# An antibody Fv against small nuclear ribonucleoprotein G

The starting design is an antibody Fv with no reliably predicted position on its target, small nuclear ribonucleoprotein G. Every structure and binding outcome here is computed rather than measured.

Target: MAWLPVAEKAPLFPLSRLPRFMDKKLSLKLNGGRHVQGILRGFDPFMNLVIDECVEMATSGQQNNIGMVVIRGNSIIMLEALERV

Starting design: VH: EVQLQESGPSLVKPSQTLSLTCSVTGDSVSLNFWSWIRKFPGNKLEYMGYIGYDGKTYYHPSLKSRISITRDTSKNQYYLQLNSVTTEDTATYYCASGNLEVWGAGTTVTVSS VL: DIVLTQSPATLSVTPGDSVSLSCRASQSVDRNLHWYQQKSHESPRLLIKYASTLESGIPSRFSGSGSGTDFTLSINSVETEDFGMYFCQQTEDLPVTFGGGTKLEIK

The two are predicted to dock like this:
Amino acid sequence: MAWLPVAEKAPLFPLSRLPRFMDKKLSLKLNGGRHVQGILRGFDPFMNLVIDECVEMATSGQQNNIGMVVIRGNSIIMLEALERV
Amino acid sequence: EVQLQESGPSLVKPSQTLSLTCSVTGDSVSLNFWSWIRKFPGNKLEYMGYIGYDGKTYYHPSLKSRISITRDTSKNQYYLQLNSVTTEDTATYYCASGNLEVWGAGTTVTVSS
Amino acid sequence: DIVLTQSPATLSVTPGDSVSLSCRASQSVDRNLHWYQQKSHESPRLLIKYASTLESGIPSRFSGSGSGTDFTLSINSVETEDFGMYFCQQTEDLPVTFGGGTKLEIK
């Protein structure tokens, strides 16, 4: 079965879709123009995400390694799966 | 169209265990978070806890010693057990999706001798 | 635990009036504040999520505003079907907590 990556605004992203992206790389657009990428390791019912190998994508093109972080659900503007099928 | 329906006894004696079932249609219990909430007389709502798609649970600290939330993915059901009940556990009990977007109809449980 | 204080406890209005319901949090919940409606003998229904996002299927006369500690649910031109209880709920910190509710009733 082929997956089609879909970028969706976080308030509209259905929670039931997140389990299929466990251990997959995600791209997240956050409040304040911040952009991070990393591997989904966990989440709670309120879209708080544990992201591993998290990298912040600076506007300069510089990539800042952050490690394992919790991304607050309310700070997520856009969520996109980076895995292709 | 996700639907949830609570079932179980309406009357439980003090010191017994309250056991409720939530039957889920239109979604898979194995793919989401599922919550229990109760509403006391006087309109006070209390979040009791959840069970996740991975089987992990969260319980309200005040209930942690008495509560158990479990699931049976083959029956598409999840369950509440509340041990050692008292009259203070009299409430309407609701099951709901983990983000509380979809709620069951609720079932009123009275704890009385 | 984060305490949510709703006011007023009861609000009596005539259909067609516009009203505002208040929810105040004991500490910042950012925008992790949600609003529910519960009519007699029904389960709660989500109206507003994340302070201001209208849930699908909810009439546009409902709106939410605020961030941090002070939040408002507004109903523009109350309809007879809107009478009932309104609860705010926060998801900033565990445990999840609810406000004590505001009863919207017909004058």

Binder residues carry H: for the heavy chain or L: for the light chain, and target residues have no prefix. Numbering runs sequentially along each chain.

## The heavy-chain loops and the light-chain framework

Does H:L31→M/H:Y53→W cost any binding to the target?

Result: No, predicted binding improves, and both changes are kept. The Fv now settles into place, with H:M31 in CDR-H1 against P19 and R20, and H:W53 in CDR-H2 against P19, M22 and F43. A flexible methionine and a broad indole plausibly suit this largely nonpolar patch, though their contributions cannot be separated.

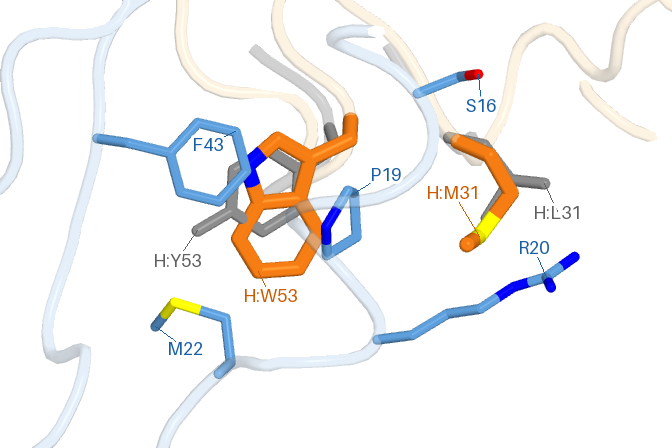
H:L31→M/H:Y53→W near target P19, R20, M22 and F43, with old side chains gray, new ones orange and target residues blue. Only one of the repeated predictions is pictured each time, with dashes for its possible hydrogen bonds; the text follows the consensus of the predictions, so the two can differ.

Relative to the best design so far, would L:K49→N/L:T91→H raise or lower binding?

Result: Raise it, the prediction says, and both changes carry forward. Framework residue L:49 loses its contact and backbone hydrogen bond with P11. In CDR-L3, histidine meets F46 as threonine did, while elsewhere L:N32 gains a hydrogen bond to N74. That bond, or the pairing of two rings, may explain the gain.

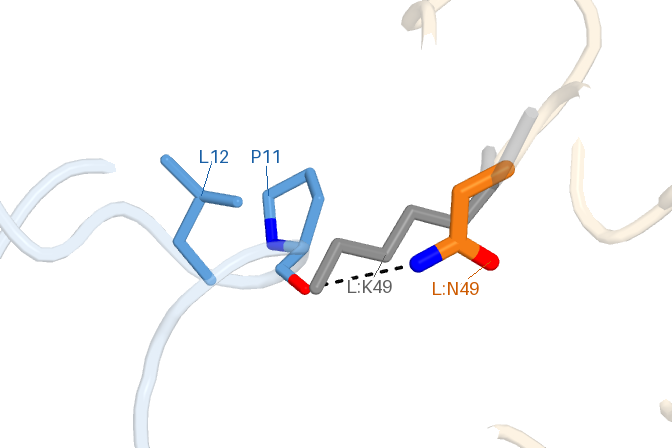
L:K49→N beside target P11 and L12.

## Around target P45 and F46

How does H:Y50→R/H:G98→L compare with the best design so far?

Result: It is predicted to underperform badly and is dropped. H:Y50 rested on P45, and H:G98 in CDR-H3 grazed P45 and F46, but the mutant cannot be placed reliably. Arginine may bring unwanted charge to a nonpolar spot, and leucine may not fit where glycine did.

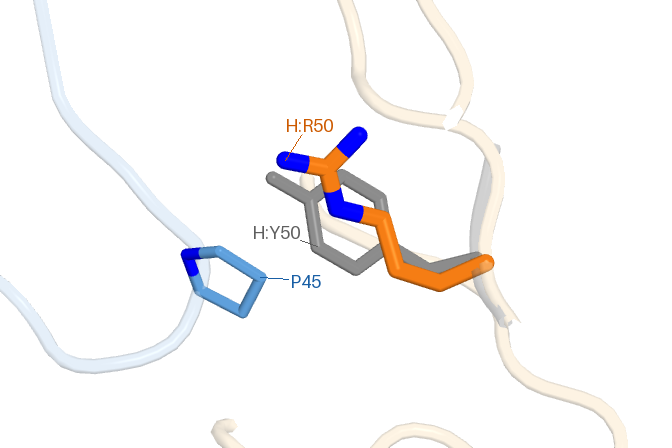
H:Y50→R near target P45, overlaid on the earlier design's pose.

Could H:N99→I/L:V96→Y boost affinity for the target?

Result: No, predicted binding falls sharply, and neither change is kept. H:N99 skimmed P45 and F46 while L:V96 lay against F46, and the mutant has no dependable arrangement. Although both new side chains could suit a phenylalanine, their shapes may crowd it.

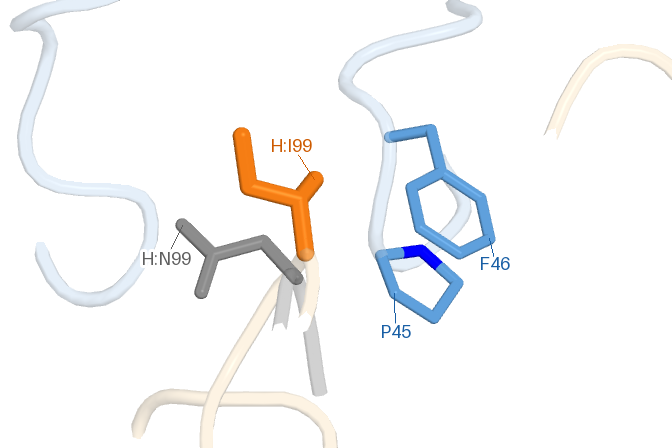
H:N99→I near target P45 and F46, overlaid on the earlier design's pose.

Does L:N49→D/L:H91→Y cost any binding?

Result: Yes, predicted binding drops, so the mutant is set aside. Aspartate reaches P11, which asparagine did not, and tyrosine keeps the F46 contact. L:L94 also meets F46, and L:Y50 bonds to the N74 backbone, but L:N32 loses its hydrogen bond to N74. That loss or the added charge may outweigh the new contacts.

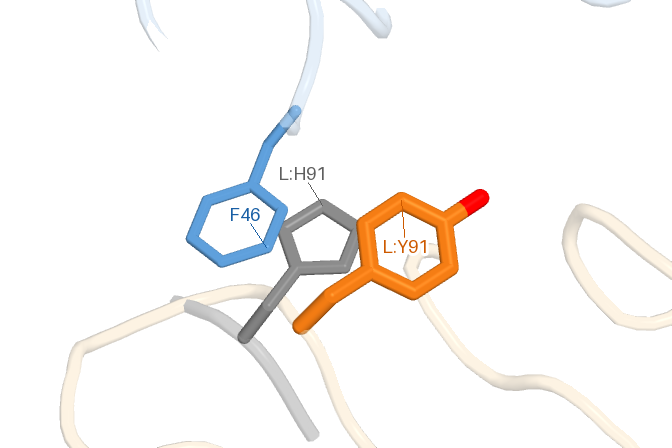
L:H91→Y beside target F46.

Would H:D27→L/H:N32→L/H:G98→E/L:N49→L be expected to raise or lower binding?

Result: Lower it greatly, by prediction, and none is retained. Previously H:D27 brushed S16, H:N32 sat against it, H:G98 bordered P45 and F46, and L:N49 had no stable partner. The mutant finds no convincing placement. Crowding at H:98 is again possible, but four simultaneous changes obscure the cause.

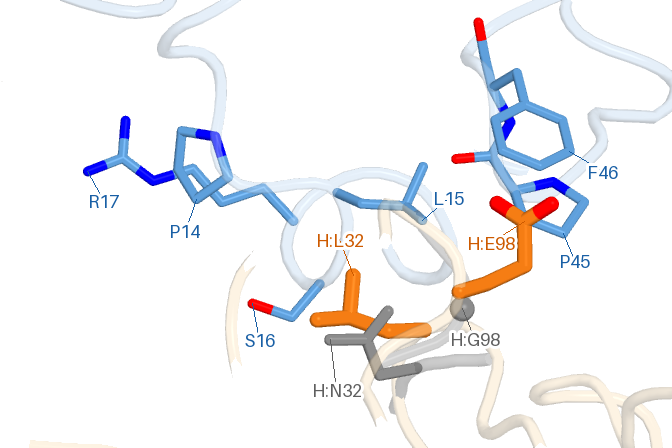
H:N32→L/H:G98→E near target S16, P45 and F46, overlaid on the earlier design's pose.

## The light-chain loops facing target P11, R72 and N74

How does L:D30→Y/L:N32→S/L:Y50→W/L:T53→W affect the binder?

Result: It is predicted to outperform the best design so far, and all four changes stay. In CDR-L2, L:W50 covers P11, G73 and N74, where tyrosine met only N74. L:W53 reaches K9, P11 and L12, where threonine had no lasting contact.

In CDR-L1, L:Y30 leans on N74 and L:S32 grazes it, both giving up hydrogen bonds to it. Meanwhile L:R31 gains contact with N74 and a bond to the I76 backbone, and the L:E92 backbone bonds to R72. Wider aromatic coverage plausibly helps repay the lost bonds.

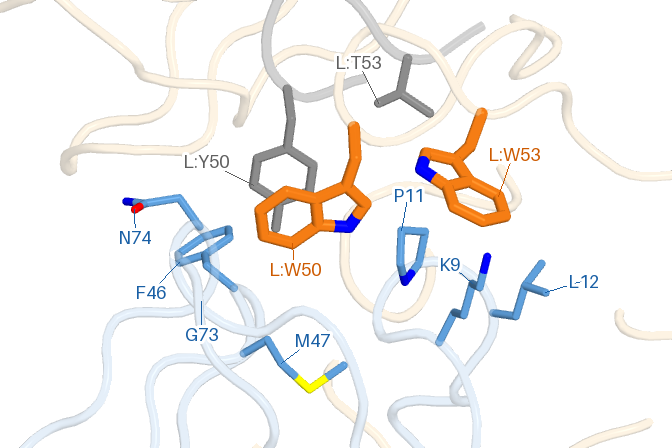
L:Y50→W/L:T53→W near target K9, P11, L12, G73 and N74.

Could H:N32→E/H:N99→E/L:S32→R/L:E92→V strengthen binding?

Result: No, modelled binding is far weaker, and the mutant is discarded. It has no trustworthy pose, whereas H:N32 met S16, H:N99 met F46 and L:S32 skimmed N74. Valine cannot reproduce the salt bridge from L:E92 to R72, and it removes a polar partner for N74. Glutamate beside nonpolar F46 may also hurt.

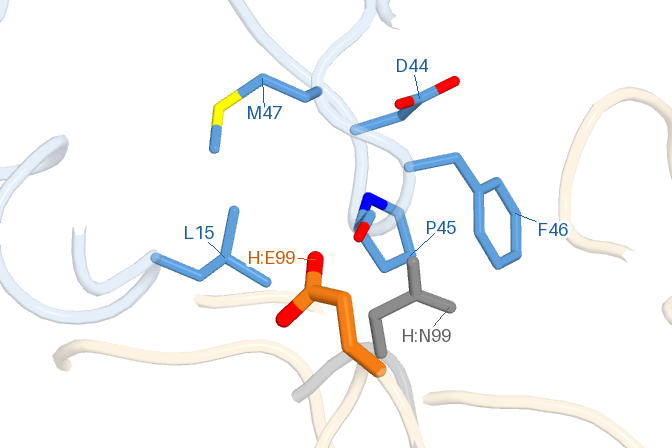
H:N99→E near target D44, P45, F46 and M47, overlaid on the earlier design's pose.

Is there a cost to H:M31→L/L:Y30→D/L:W50→Y/L:W53→T?

Result: Yes, computed binding declines, so these reversions are not adopted. H:L31 meets S16 instead of P19 and R20, L:Y50 retains only N74, and L:D30 and L:T53 make no consistent contact. H:N32 also loses S16, and L:R31 loses N74. This supports the larger side chains as a group.

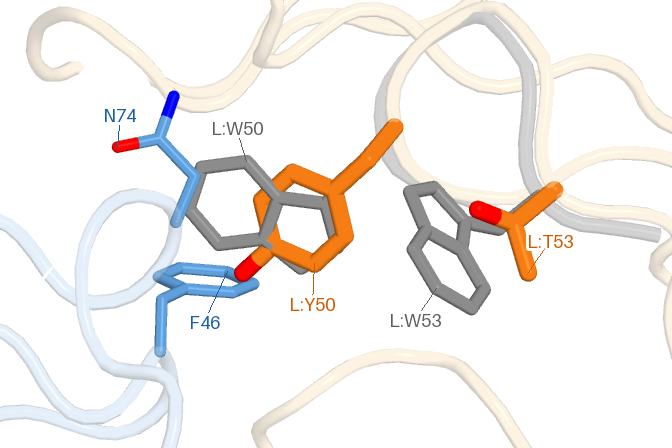
L:W50→Y/L:W53→T with target F46 and N74, the old binder overlaid on the new pose.

Would H:N99→I/L:E92→W raise or lower binding?

Result: Lower it steeply, according to the prediction, and neither change stays. H:N99 touched F46 and L:E92 held R72 and N74, but the mutant's placement is uncertain. Tryptophan cannot replace glutamate's charge pairing, though isoleucine, which also appeared in an earlier losing mutant, may share the blame.

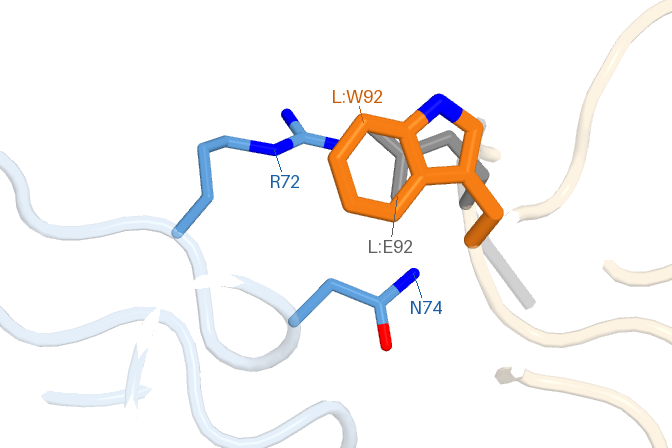
L:E92→W beside target R72 and N74.

## The target's helices and the loop around F46

How does H:M31→Q/H:W53→V/L:W50→M/L:W53→E measure up against the best design so far?

Result: It is predicted to do far worse and is dropped. The old side chains covered the patches around P19 and P11, and without them no clear pose emerges. Replacing three tryptophans with smaller or charged residues probably removes too much nonpolar surface.

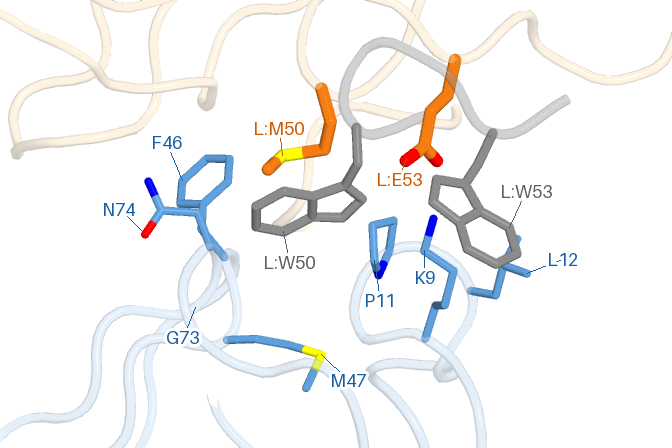
L:W50→M/L:W53→E near target K9, P11, L12, G73 and N74.

Could H:N99→R/L:R31→T boost affinity?

Result: No, expected affinity falls, and the mutant is not kept. H:R99 trades F46 for M47 and hydrogen bonds to the P11 and F13 backbones. L:T31 only brushes N74, whereas arginine bonded to the backbones of G73, N74 and I76. Although L:S32 gains a bond to N74, the new interactions apparently do not replace that network.

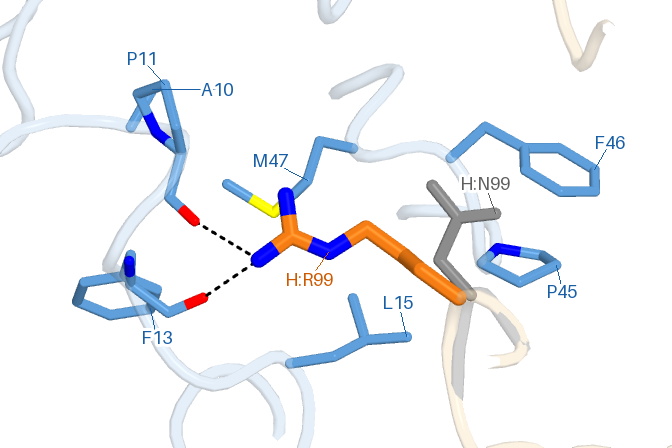
H:N99→R near target P11, F13, F46 and M47.

Does H:Y50→Q/L:N49→R sacrifice any binding?

Result: Yes, the predicted loss is large, and both changes are rejected. Glutamine scarcely reaches P45, where tyrosine lay against it. L:N49 bonds to the P11 backbone in the best design so far, but arginine finds no stable partner.

Elsewhere, H:M31 takes over S16 from H:N32, H:N99 gains P45 and L:S32 bonds to R72, while L:Y30 and L:R31 lose interactions with N74. Losing the aromatic face against proline may matter, as both mutants that replace H:Y50 fare poorly.

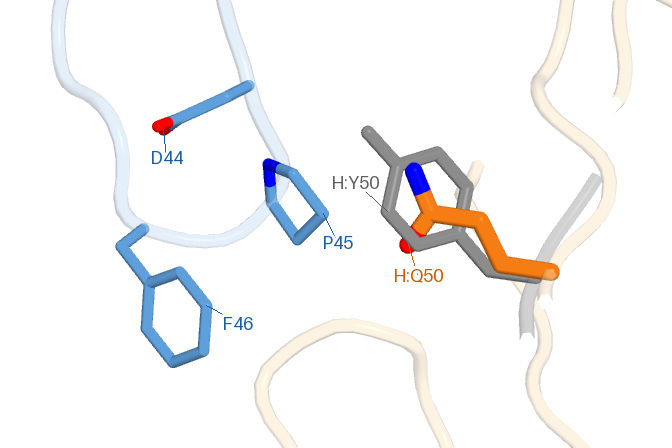
H:Y50→Q near target D44, P45 and F46.

Should L:Y30→M/L:N49→I be expected to raise or lower binding?

Result: Lower it, by prediction, so neither change is adopted. Methionine only skims N74, where tyrosine rested, and isoleucine touches P11 without asparagine's hydrogen bond. L:S32 gains a bond to N74, but L:R31 loses its packing there and its bond to I76. A looser hold on both regions is a plausible cause.

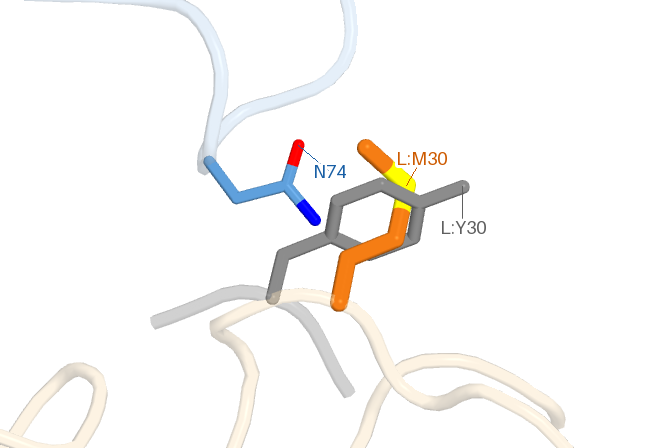
L:Y30→M beside target N74.

How does H:W53→M/L:H91→Y compare with the best design so far?

Result: It is predicted to underperform by a wide margin and is set aside. H:W53 spanned P19, M22 and F43, and L:H91 met F46, but the mutant cannot be positioned with confidence. Methionine may be too narrow to replace the indole, and tyrosine may fit less well than histidine.

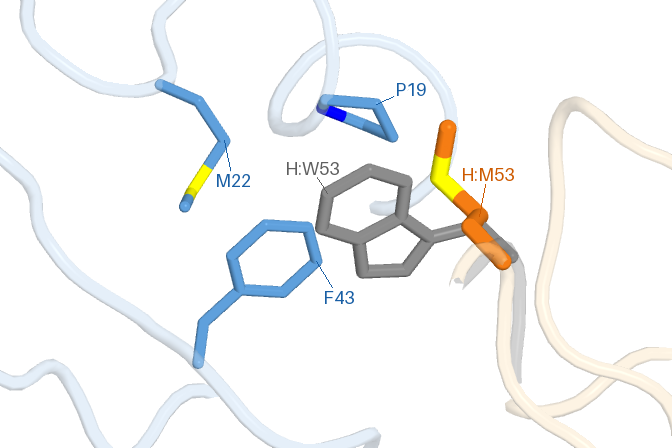
H:W53→M near target P19, M22 and F43, overlaid on the earlier design's pose.

## The whole interface

The best design overall is the seventh mutant, carrying H:L31→M/H:Y53→W and L:D30→Y/L:N32→S/L:K49→N/L:Y50→W/L:T53→W/L:T91→H. Its predicted binding is far better than the starting design's, and its modelled interface is moderately confident.

Final design: VH: EVQLQESGPSLVKPSQTLSLTCSVTGDSVSMNFWSWIRKFPGNKLEYMGYIGWDGKTYYHPSLKSRISITRDTSKNQYYLQLNSVTTEDTATYYCASGNLEVWGAGTTVTVSS VL: DIVLTQSPATLSVTPGDSVSLSCRASQSVYRSLHWYQQKSHESPRLLINWASWLESGIPSRFSGSGSGTDFTLSINSVETEDFGMYFCQQHEDLPVTFGGGTKLEIK

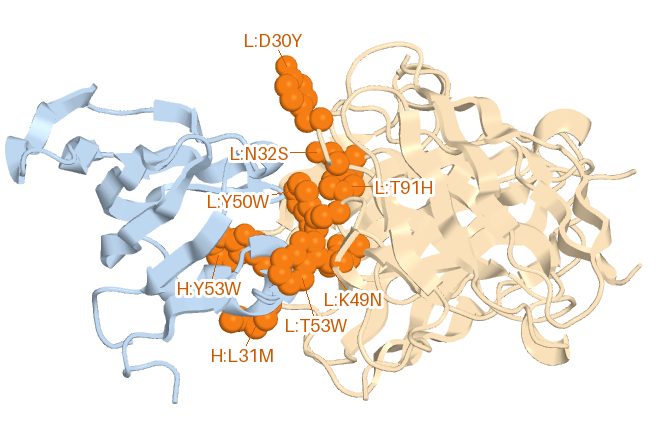
The final complex, with the target pale blue, the binder pale orange and side chains that differ from the start as orange spheres.

What does this target want from a binder? Since changes came in groups, preferences at single positions are inferences. The predictions favor large nonpolar side chains on two patches: H:M31 and H:W53 around P19, and L:W50 and L:W53 around P11. They also favor a close fit around P45 and F46, supplied by H:F33, H:Y50, H:N99, L:H91, L:L94 and L:V96.

Polar partners complete the modelled interface. L:R31 bonds to the backbones of G73, N74 and I76, with L:Y30 resting on N74. Acidic L:E92 and L:D93 pair with R72, L:N49 bonds to the P11 backbone, and H:N32 sits against S16.

The predictions argue against shrinking the tryptophans, replacing H:Y50, shortening L:R31, removing the charge at L:92, or adding bulk or charge beside F46 at H:98, H:99 and L:96.